Side-chain replacements in a nanobody modelled against a DUF4157 domain-containing protein

The target was a DUF4157 domain-containing protein from Candidatus Woesebacteria, possibly represented by a single domain.

Target sequence: MQIPSNVRVKKFPWTILPILSKYSAHAIYPNVYLPRNIYEDLLTKQPNSKNVSILVHEQTHIERQKQLGWLLWGFKYCFIGRFRLNEELEAIKSSMKYLKSKGKYWDTEKSAKSLSGYLYLWCVDFKTAKAKLEKAWSEA

Starting nanobody (the binder, numbered sequentially along its chain): QVQLQESGGGLVQPGGSLRLSCAASGDTGSFLYAGWYRQSPGKQRELVATIIFVGTADHVYSVKGRFTISRENAKNAWYLQMNSLKPEDTGVYYCHAYNARGRDSWGQGTQVTVSS

Predicted structure:
């Protein structure tokens, strides 16, 4: 597919932000940063739907950072766990909607473990995360 | 708050072509992706094609073999080119958009009828 102009390949030393992301995409307005393997898959004629959903996830963050202002968004994301949870849920809902439209499934157990773990600074407990994600998936 | 208007449906013979258009108006600035769905009588609505929107001019096209989706940024419009139409393609075609605030927008639908 044609890749949006705000999408960049993630390069060393972006990995100095240990919360982010694992292998993993991140969004700093105005740009999205993807691992090279995901970026290269998106360039193909038939990209993996999961990788497209990652792009959708990060673009949701970009639009919300644009609306709130990226400095304020970044501050609240880093220091306010409830804000972080809400922002991640909105991005996940966008990905869920896209994947469901493609006839794919969302692993709510795996995503609940991730969302309730160290990657998101334990912003929510597992049971609450799983309940919210299951509700979001059913509503997608 | 967002309004979608389909056009381009109608009656066509098998093997023919139609081009559906969707025009968006209102608060269109946050679309993440858009597409087309169809519903045949007695069946559930099914996805036909999707296209990814991002805040730039670059676009992603999803295609179904005989159908091609395209987008026109300056007009907040997207199109479904349907070629080699078959009777099983008959149904109501809905345009759809999804935004960064988590809201779906749907058109009213346009009838496509493929028959001899």
């Amino acid at each position: 597919m044609q890749i949006p102009s705000n999408v960049r390949v993630k390069k060393f030393p972006w990995t100095i932000l240990p919360i982010l992301s694992k292998y993993s995409a991140h969004a700093i307005y105005p740009n999205v940063y993807l691992p090279r393997n995901i970026y290269e898959d998106l360039l193909t004629k038939q990209p993996n739907s999961k990788n497209v959903s990652i792009l959708v996830h990060e673009q949701t963050h970009i639009e919300r950072q644009k609306q709130l202002g990226w400095l304020l968004w970044g501050f609240k994301y880093c220091f306010i766990g409830r804000f972080r949870l809400n922002e991640e849920l909105e991005a996940i809902k966008s990905s869920m909607k896209y994947l469901k439209s493609k006839g794919k499934y969302w692993d709510t157990e795996k995503s609940a473990k991730s969302l309730s773990g160290y990657l998101y600074l334990w912003c929510v407990d597992f049971k609450t995360a799983k309940a919210k994600l299951e509700k979001a998936w059913s509503e997608a | 708050q967002v309004q979608l208007q389909e056009s381009g449906g109608g009656l066509v013979q098998p093997g023919g072509s139609l081009r559906l258009s969707c025009a968006a108006s209102g608060d269109t600035g946050s679309f993440l992706y858009a597409g087309w769905y169809r519903q045949s009588p007695g069946k559930q609505r099914e996805l036909v094609a999707t296209i990814i929107f991002v805040g730039t001019a670059d676009h992603v096209y999803s295609v179904k073999g005989r159908f091609t989706i395209s987008r026109e940024n300056a007009k907040n419009a997207w199109y479904l080119q349907m070629n080699s139409l078959k009777p099983e393609d008959t149904g109501v075609y809905y345009c759809h958009a999804y935004n960064a605030r988590g809201r779906d927008s749907w058109g009213q639908g346009t009838q496509v009828t493929v028959s001899s």

Binding was never measured, and all structures and outcomes described here are computational predictions.

1. The first candidate combined V54->T and D58->E in CDR2 and was predicted to bind far better than the starting design. Binder D58 had no stable contact, whereas the longer glutamate formed a salt bridge with target K102. Binder T54 kept valine's packing against target P4 but exchanged Q59 for M1. The binder also shifted, its S30 gaining a hydrogen bond to target E63. The salt bridge plausibly helped, although neither replacement was tested alone. Both were carried forward in the incumbent, the best design so far.

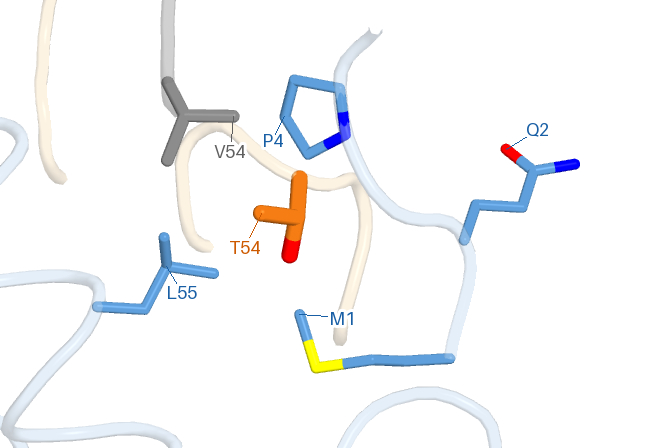
V54->T near target M1, Q2, P4 and L55, with the old binder overlaid on the new pose (old side chain gray, new orange, target residues blue). Here and below, any dashes link polar atoms that lie close in one sampled model; the discussion ignores those that don't recur across predictions.

2. Carrying Y33->F in CDR1 and T56->G in CDR2, the binder formed a stronger predicted interaction than the incumbent. Phenylalanine gave up tyrosine's hydrogen bonds to the backbone of target S94 and Y98 but still packed against target V56, K97 and Y98, suggesting that the ring mattered more than the hydroxyl. Binder position 56 only grazed target M1 before and after, while binder T50 gained a hydrogen bond to target K102. Credit could not be divided between the replacements, and both were retained.

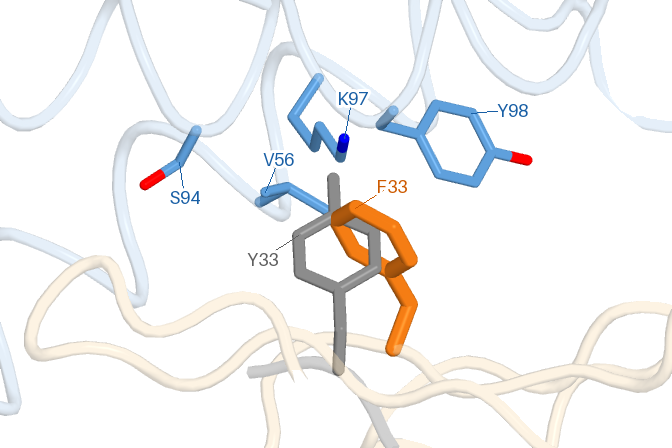
Y33->F among target V56, S94, K97 and Y98.

3. The predicted effect of E58->M in CDR2 was strongly unfavorable for binding. Methionine packed against target S101 and K102 but could not form glutamate's salt bridge, and binder T50 lost its hydrogen bond to the same lysine. Reach without negative charge therefore seemed insufficient here, and E58 stayed.

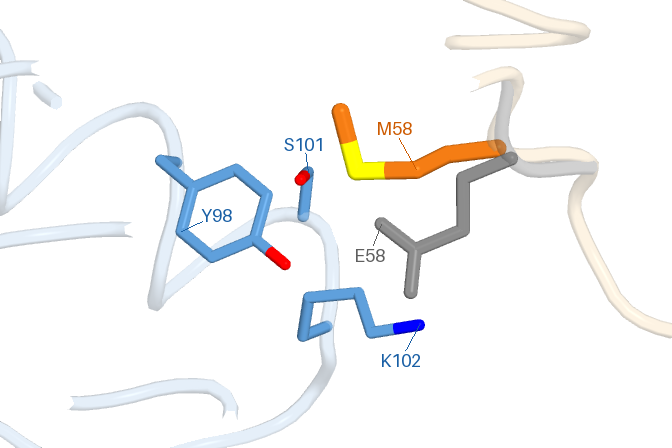
E58->M beside target Y98, S101 and K102, with the old binder overlaid on the new pose.

4. Once F53->N in CDR2 and R101->T in CDR3 were in the sequence, predicted affinity was far lower. Binder F53 had packed against target L55 and Q59, whereas the small, polar asparagine found no lasting partner. Binder R101 had merely brushed target Q67, and threonine held no contact. Loss of the ring's packing was a likely cause, but the paired change left this unproven. The candidate was discarded.

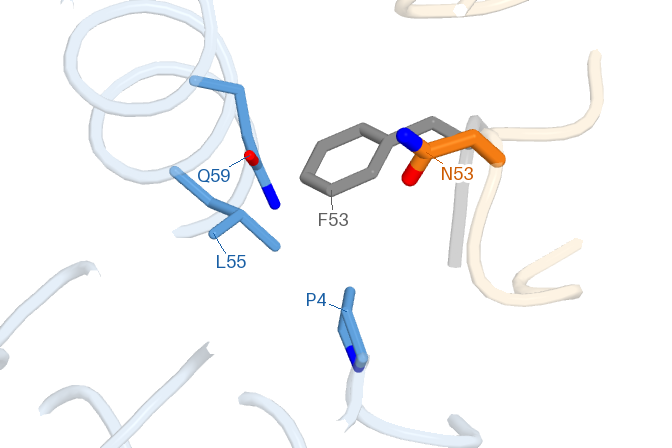
F53->N with target P4, L55 and Q59.

5. Assessment of Y98->R in CDR3 placed it far below the incumbent in predicted binding. The binder's tyrosine had lain against target S94 and K97, and with arginine the complex could not be modelled reliably. Putting a flexible, positively charged side chain in place of a ring beside a lysine may have both removed packing and introduced repulsion. The tyrosine was kept.

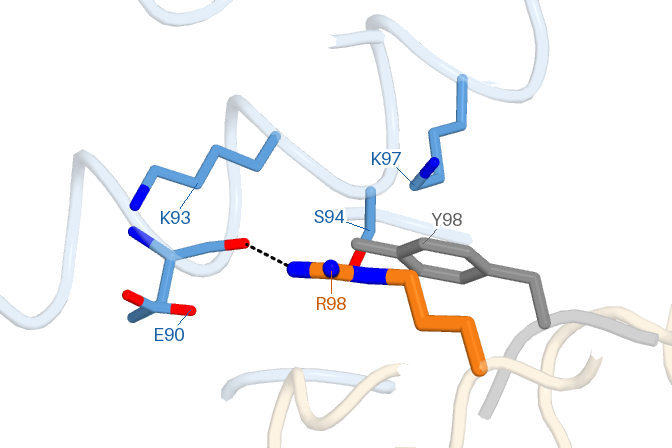
Y98->R with target E90, K93, S94 and K97.

6. With A57->T in CDR2, the modelled interaction was stronger than that of the incumbent. Neither alanine nor threonine made sustained contact with the target. However, the adjacent binder E58 gained packing and a hydrogen bond with target Y98, and the binder's framework residue L47 came to rest on target K102, while binder I52 left target M1. The branched threonine may have acted indirectly by adjusting the local backbone. This candidate became the incumbent.

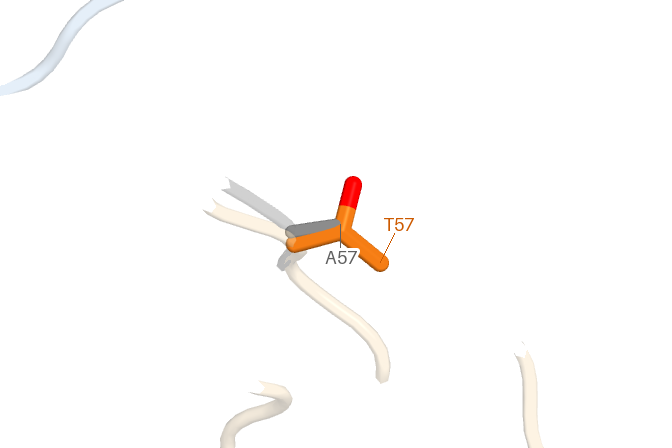
A57->T, with no target residue near enough to be drawn.

7. F53->L in CDR2 was predicted to be unfavorable for binding. Leucine preserved the packing against target L55 and Q59 and added P4, and binder R101 gained a salt bridge to target E63. Elsewhere, binder F33, L47 and T54 lost their packing against target V56, K102 and P4, respectively. The flat phenylalanine ring may have seated the surrounding interface better than a branched chain could, and it was retained.

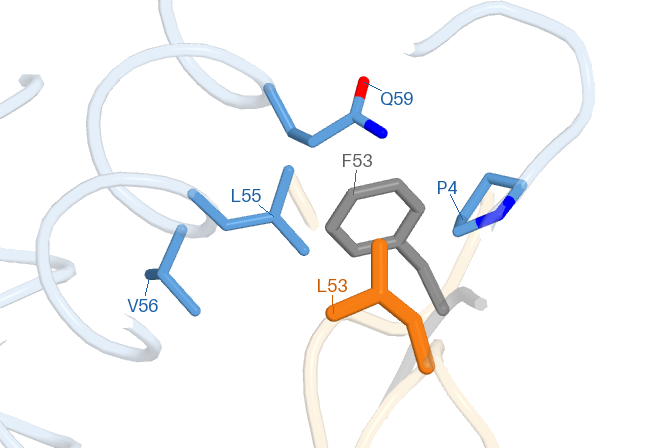
F53->L among target P4, L55, V56 and Q59.

8. After N99->S was introduced in CDR3, expected affinity was essentially unchanged. Neither side chain engaged the target steadily, consistent with a position that tolerates an exchange of small polar residues. Binder T54 and D104 gained packing against target M1 and K97, respectively, without evident benefit, so the incumbent stood.

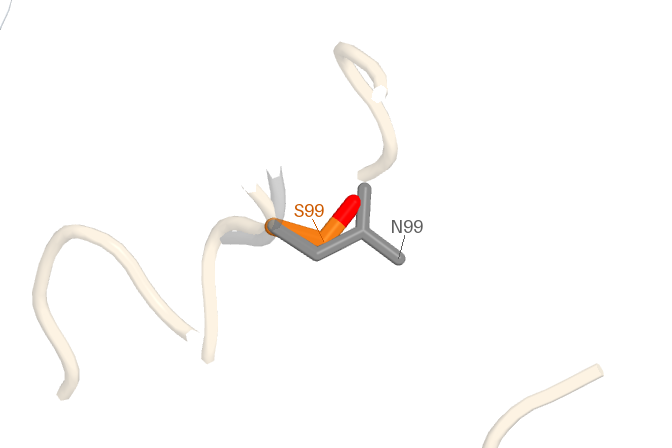
N99->S, with no target residue within drawing range.

9. The pair F53->N and G56->W, both in CDR2, fell below the incumbent in predicted binding. Where glycine had scarcely reached target M1, tryptophan packed against M1, P4, P47 and V52. Asparagine traded the ring's packing on target L55 and Q59 for hydrogen bonds to Q59 and E63. Meanwhile, binder L47 and T50 both lost hold of target K102, and binder I52 moved from target V52 to V56. The new contacts apparently did not make up for those lost, and neither replacement was adopted.

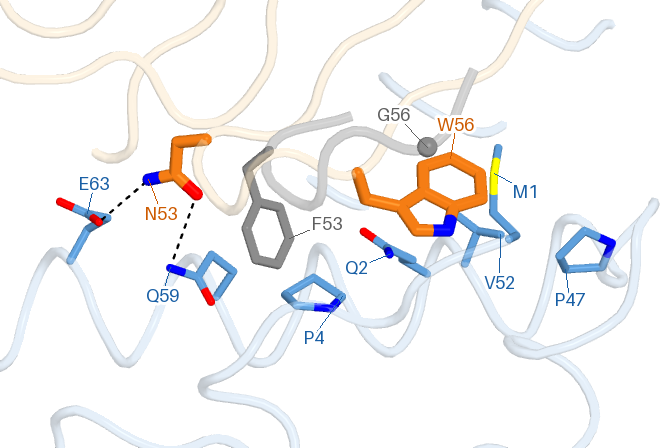
G56->W and F53->N with target M1, Q2, P4, P47, V52, Q59 and E63.

10. Bearing F33->W in CDR1 and E58->A in CDR2, the binder had a far weaker predicted interaction than the incumbent. No dependable pose emerged, so new contacts could not be assigned. Alanine lacked the carboxylate that had engaged target Y98 and K102, and tryptophan may have been too bulky for the site among target V56, K97 and Y98. Either could have been responsible, and both were dropped.

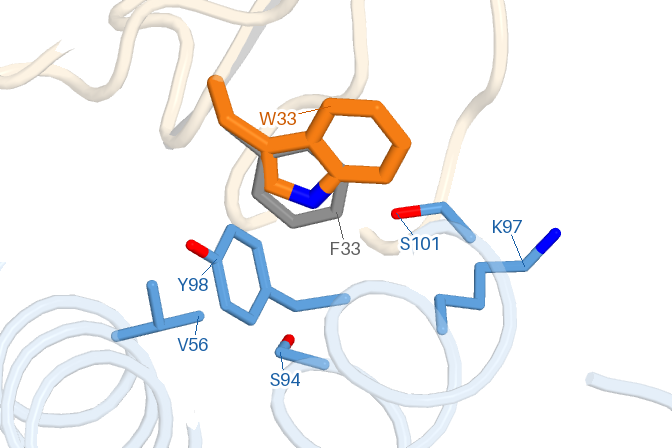
F33->W with target V56, S94, K97, Y98 and S101.

11. Together, F33->L in CDR1 and A100->M in CDR3 had a strongly unfavorable predicted effect on binding. Leucine kept the contact with target K97 and added S101, but lost V56 and Y98. Methionine extended alanine's contact with target E63 to Q59, and its backbone hydrogen-bonded to T60. The binder shifted, and its L47 and T50 parted from target K102. Either the missing ring or the added bulk could have displaced it, and the incumbent remained.

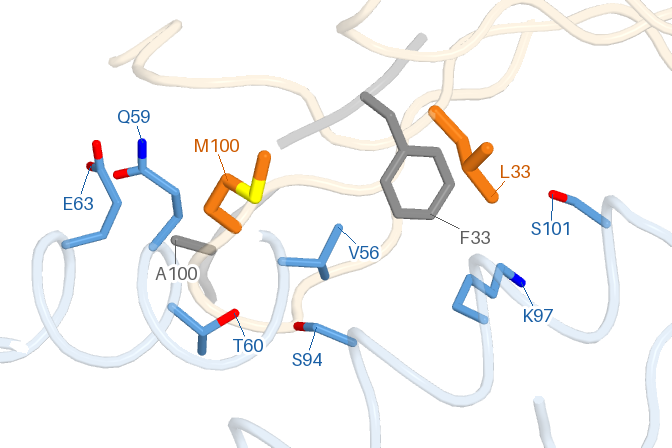
F33->L and A100->M with target V56, Q59, T60, E63, S94, K97 and S101.

12. With Y98->Q and R101->Q in CDR3, affinity was expected to be much lower. The binder could not be placed with confidence. Its R101 had only skimmed target Q67, whereas its Y98 had packed against target S94 and K97, making the tyrosine the likelier loss. Since glutamine is neutral, the result suggested that charge repulsion was not the whole explanation for candidate 5. Neither replacement was kept.

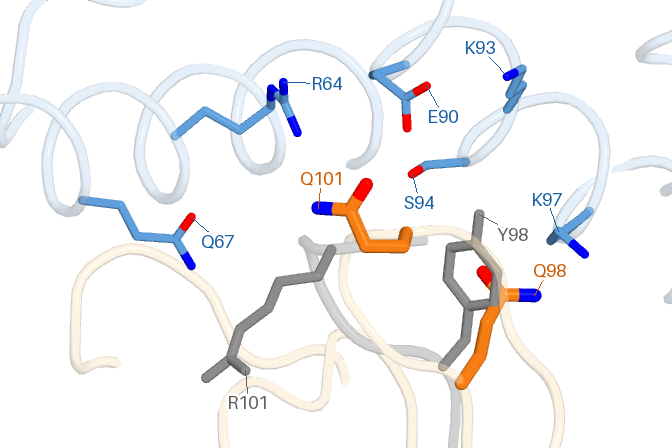
Y98->Q and R101->Q with target R64, Q67, E90, K93, S94 and K97.

13. Evaluation of L32->I in CDR1 with Y98->Q in CDR3 put predicted binding far below that of the incumbent. Again there was no trustworthy pose. Binder L32 had nestled against target V56, Q59 and T60, where isoleucine's branching nearer the backbone might fit differently. The simultaneous loss of the binder's tyrosine obscured any such effect, and the candidate was set aside.

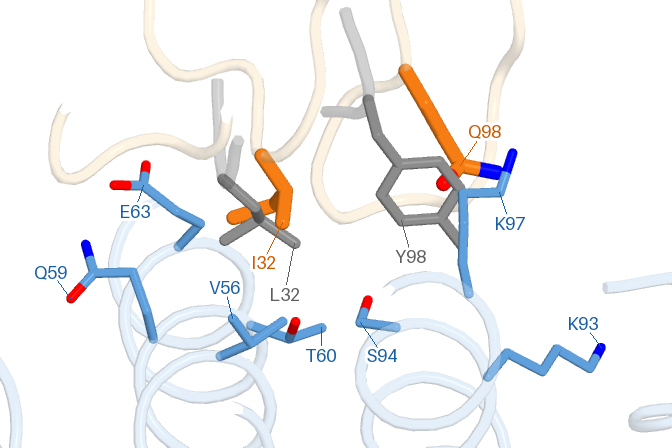
L32->I and Y98->Q with target V56, Q59, T60, E63, K93, S94 and K97.

14. The candidate carrying F53->L and E58->Q in CDR2 was modelled as interacting far more weakly than the incumbent. The pose moved, leaving leucine without a steady partner and glutamine just grazing target Q2, with the former links to target Y98 and K102 gone. Binder T54 and G55 gained hydrogen bonds to target Q59 and S5, respectively. F53->L alone had cost less, which suggested that removing the charge at binder position 58 added to the damage. The incumbent was unchanged.

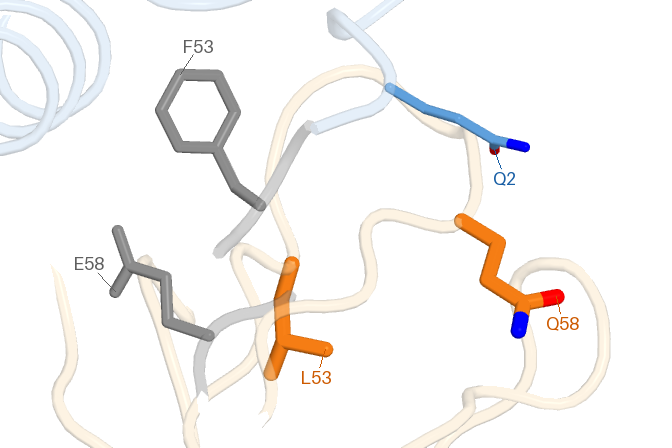
E58->Q and F53->L with target Q2, the old binder overlaid on the new pose.

15. The computed effect of S30->R in CDR1 with T50->D in CDR2 was unfavorable for binding. Each turned a hydrogen bond into a salt bridge, R30 with target E63 and D50 with target K102. However, binder E58 lost its packing and hydrogen bond with target Y98. A second carboxylate near K102 may have disturbed E58, and exposed salt bridges often barely repay the cost of shedding water. The pair was not retained.

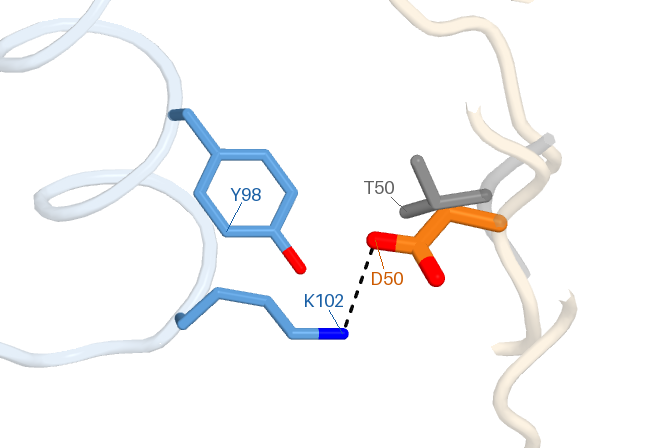
T50->D beside target Y98 and K102.

16. Once L32->D in CDR1 and Y98->R in CDR3 were present, predicted affinity dropped sharply, and the binder's placement was unresolved. Aspartate put a charge where leucine had packed against target V56, Q59 and T60, while arginine removed the ring beside target S94 and K97. Because Y98->R alone had caused a comparable decline, the aspartate's contribution was unknown. Both were rejected.

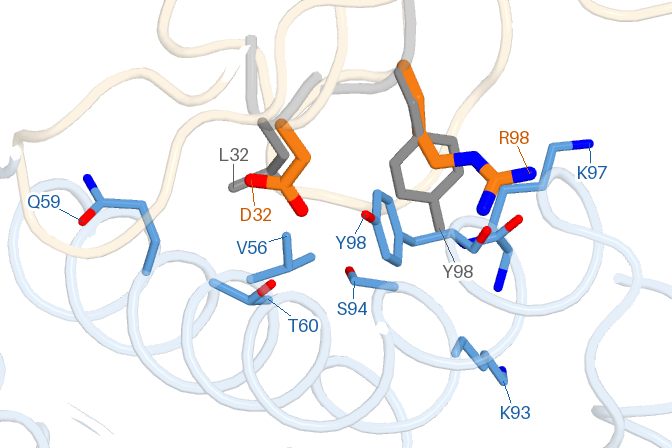
Y98->R and L32->D with target V56, Q59, T60, K93, S94, K97 and Y98, the variant overlaid on the earlier design's pose.

The best design overall was candidate 6, which carried Y33->F, V54->T, T56->G, A57->T and D58->E. Its interface was modelled with confidence, and it was predicted to bind far better than the starting nanobody.

Final sequence: QVQLQESGGGLVQPGGSLRLSCAASGDTGSFLFAGWYRQSPGKQRELVATIIFTGGTEHVYSVKGRFTISRENAKNAWYLQMNSLKPEDTGVYYCHAYNARGRDSWGQGTQVTVSS

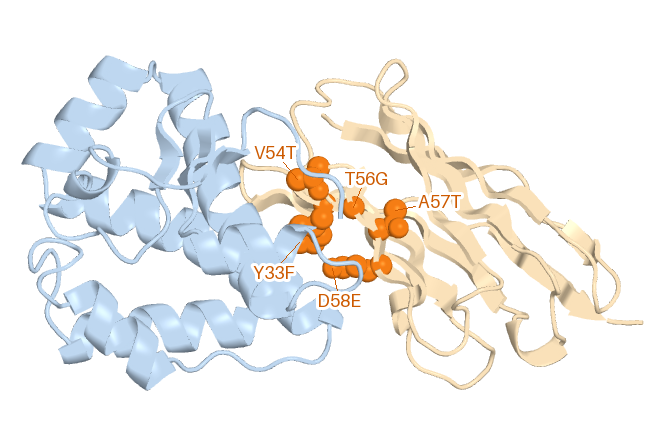
The whole final complex, with the target pale blue, the binder pale orange and the side chains that differ from the start shown as orange spheres.

Taken together, the predictions favored aromatic packing on the target's helices and a well-placed negative charge. Single replacements gave the clearest support to binder Y98 against target S94 and K97, binder F53 against target L55 and Q59, and binder E58 reaching target K102 and Y98. Threonine at binder position 57 also helped, apparently indirectly. Paired replacements suggested, less firmly, a phenylalanine at binder position 33 against target V56, K97 and Y98. The favored interface also included binder L32 on target V56, Q59 and T60, small S30 and A100 at target E63, neutral T50 hydrogen-bonding to target K102, and D104 paired with target K97, although none of these was varied alone.

The predictions argued against removing the rings at binder positions 53 and 98 or the charge at 58. They also cautioned against adding contacts for their own sake, since candidates with bulkier residues at binder positions 56 or 100, or new salt bridges at 30 and 50, lost existing interactions and were predicted to bind less well.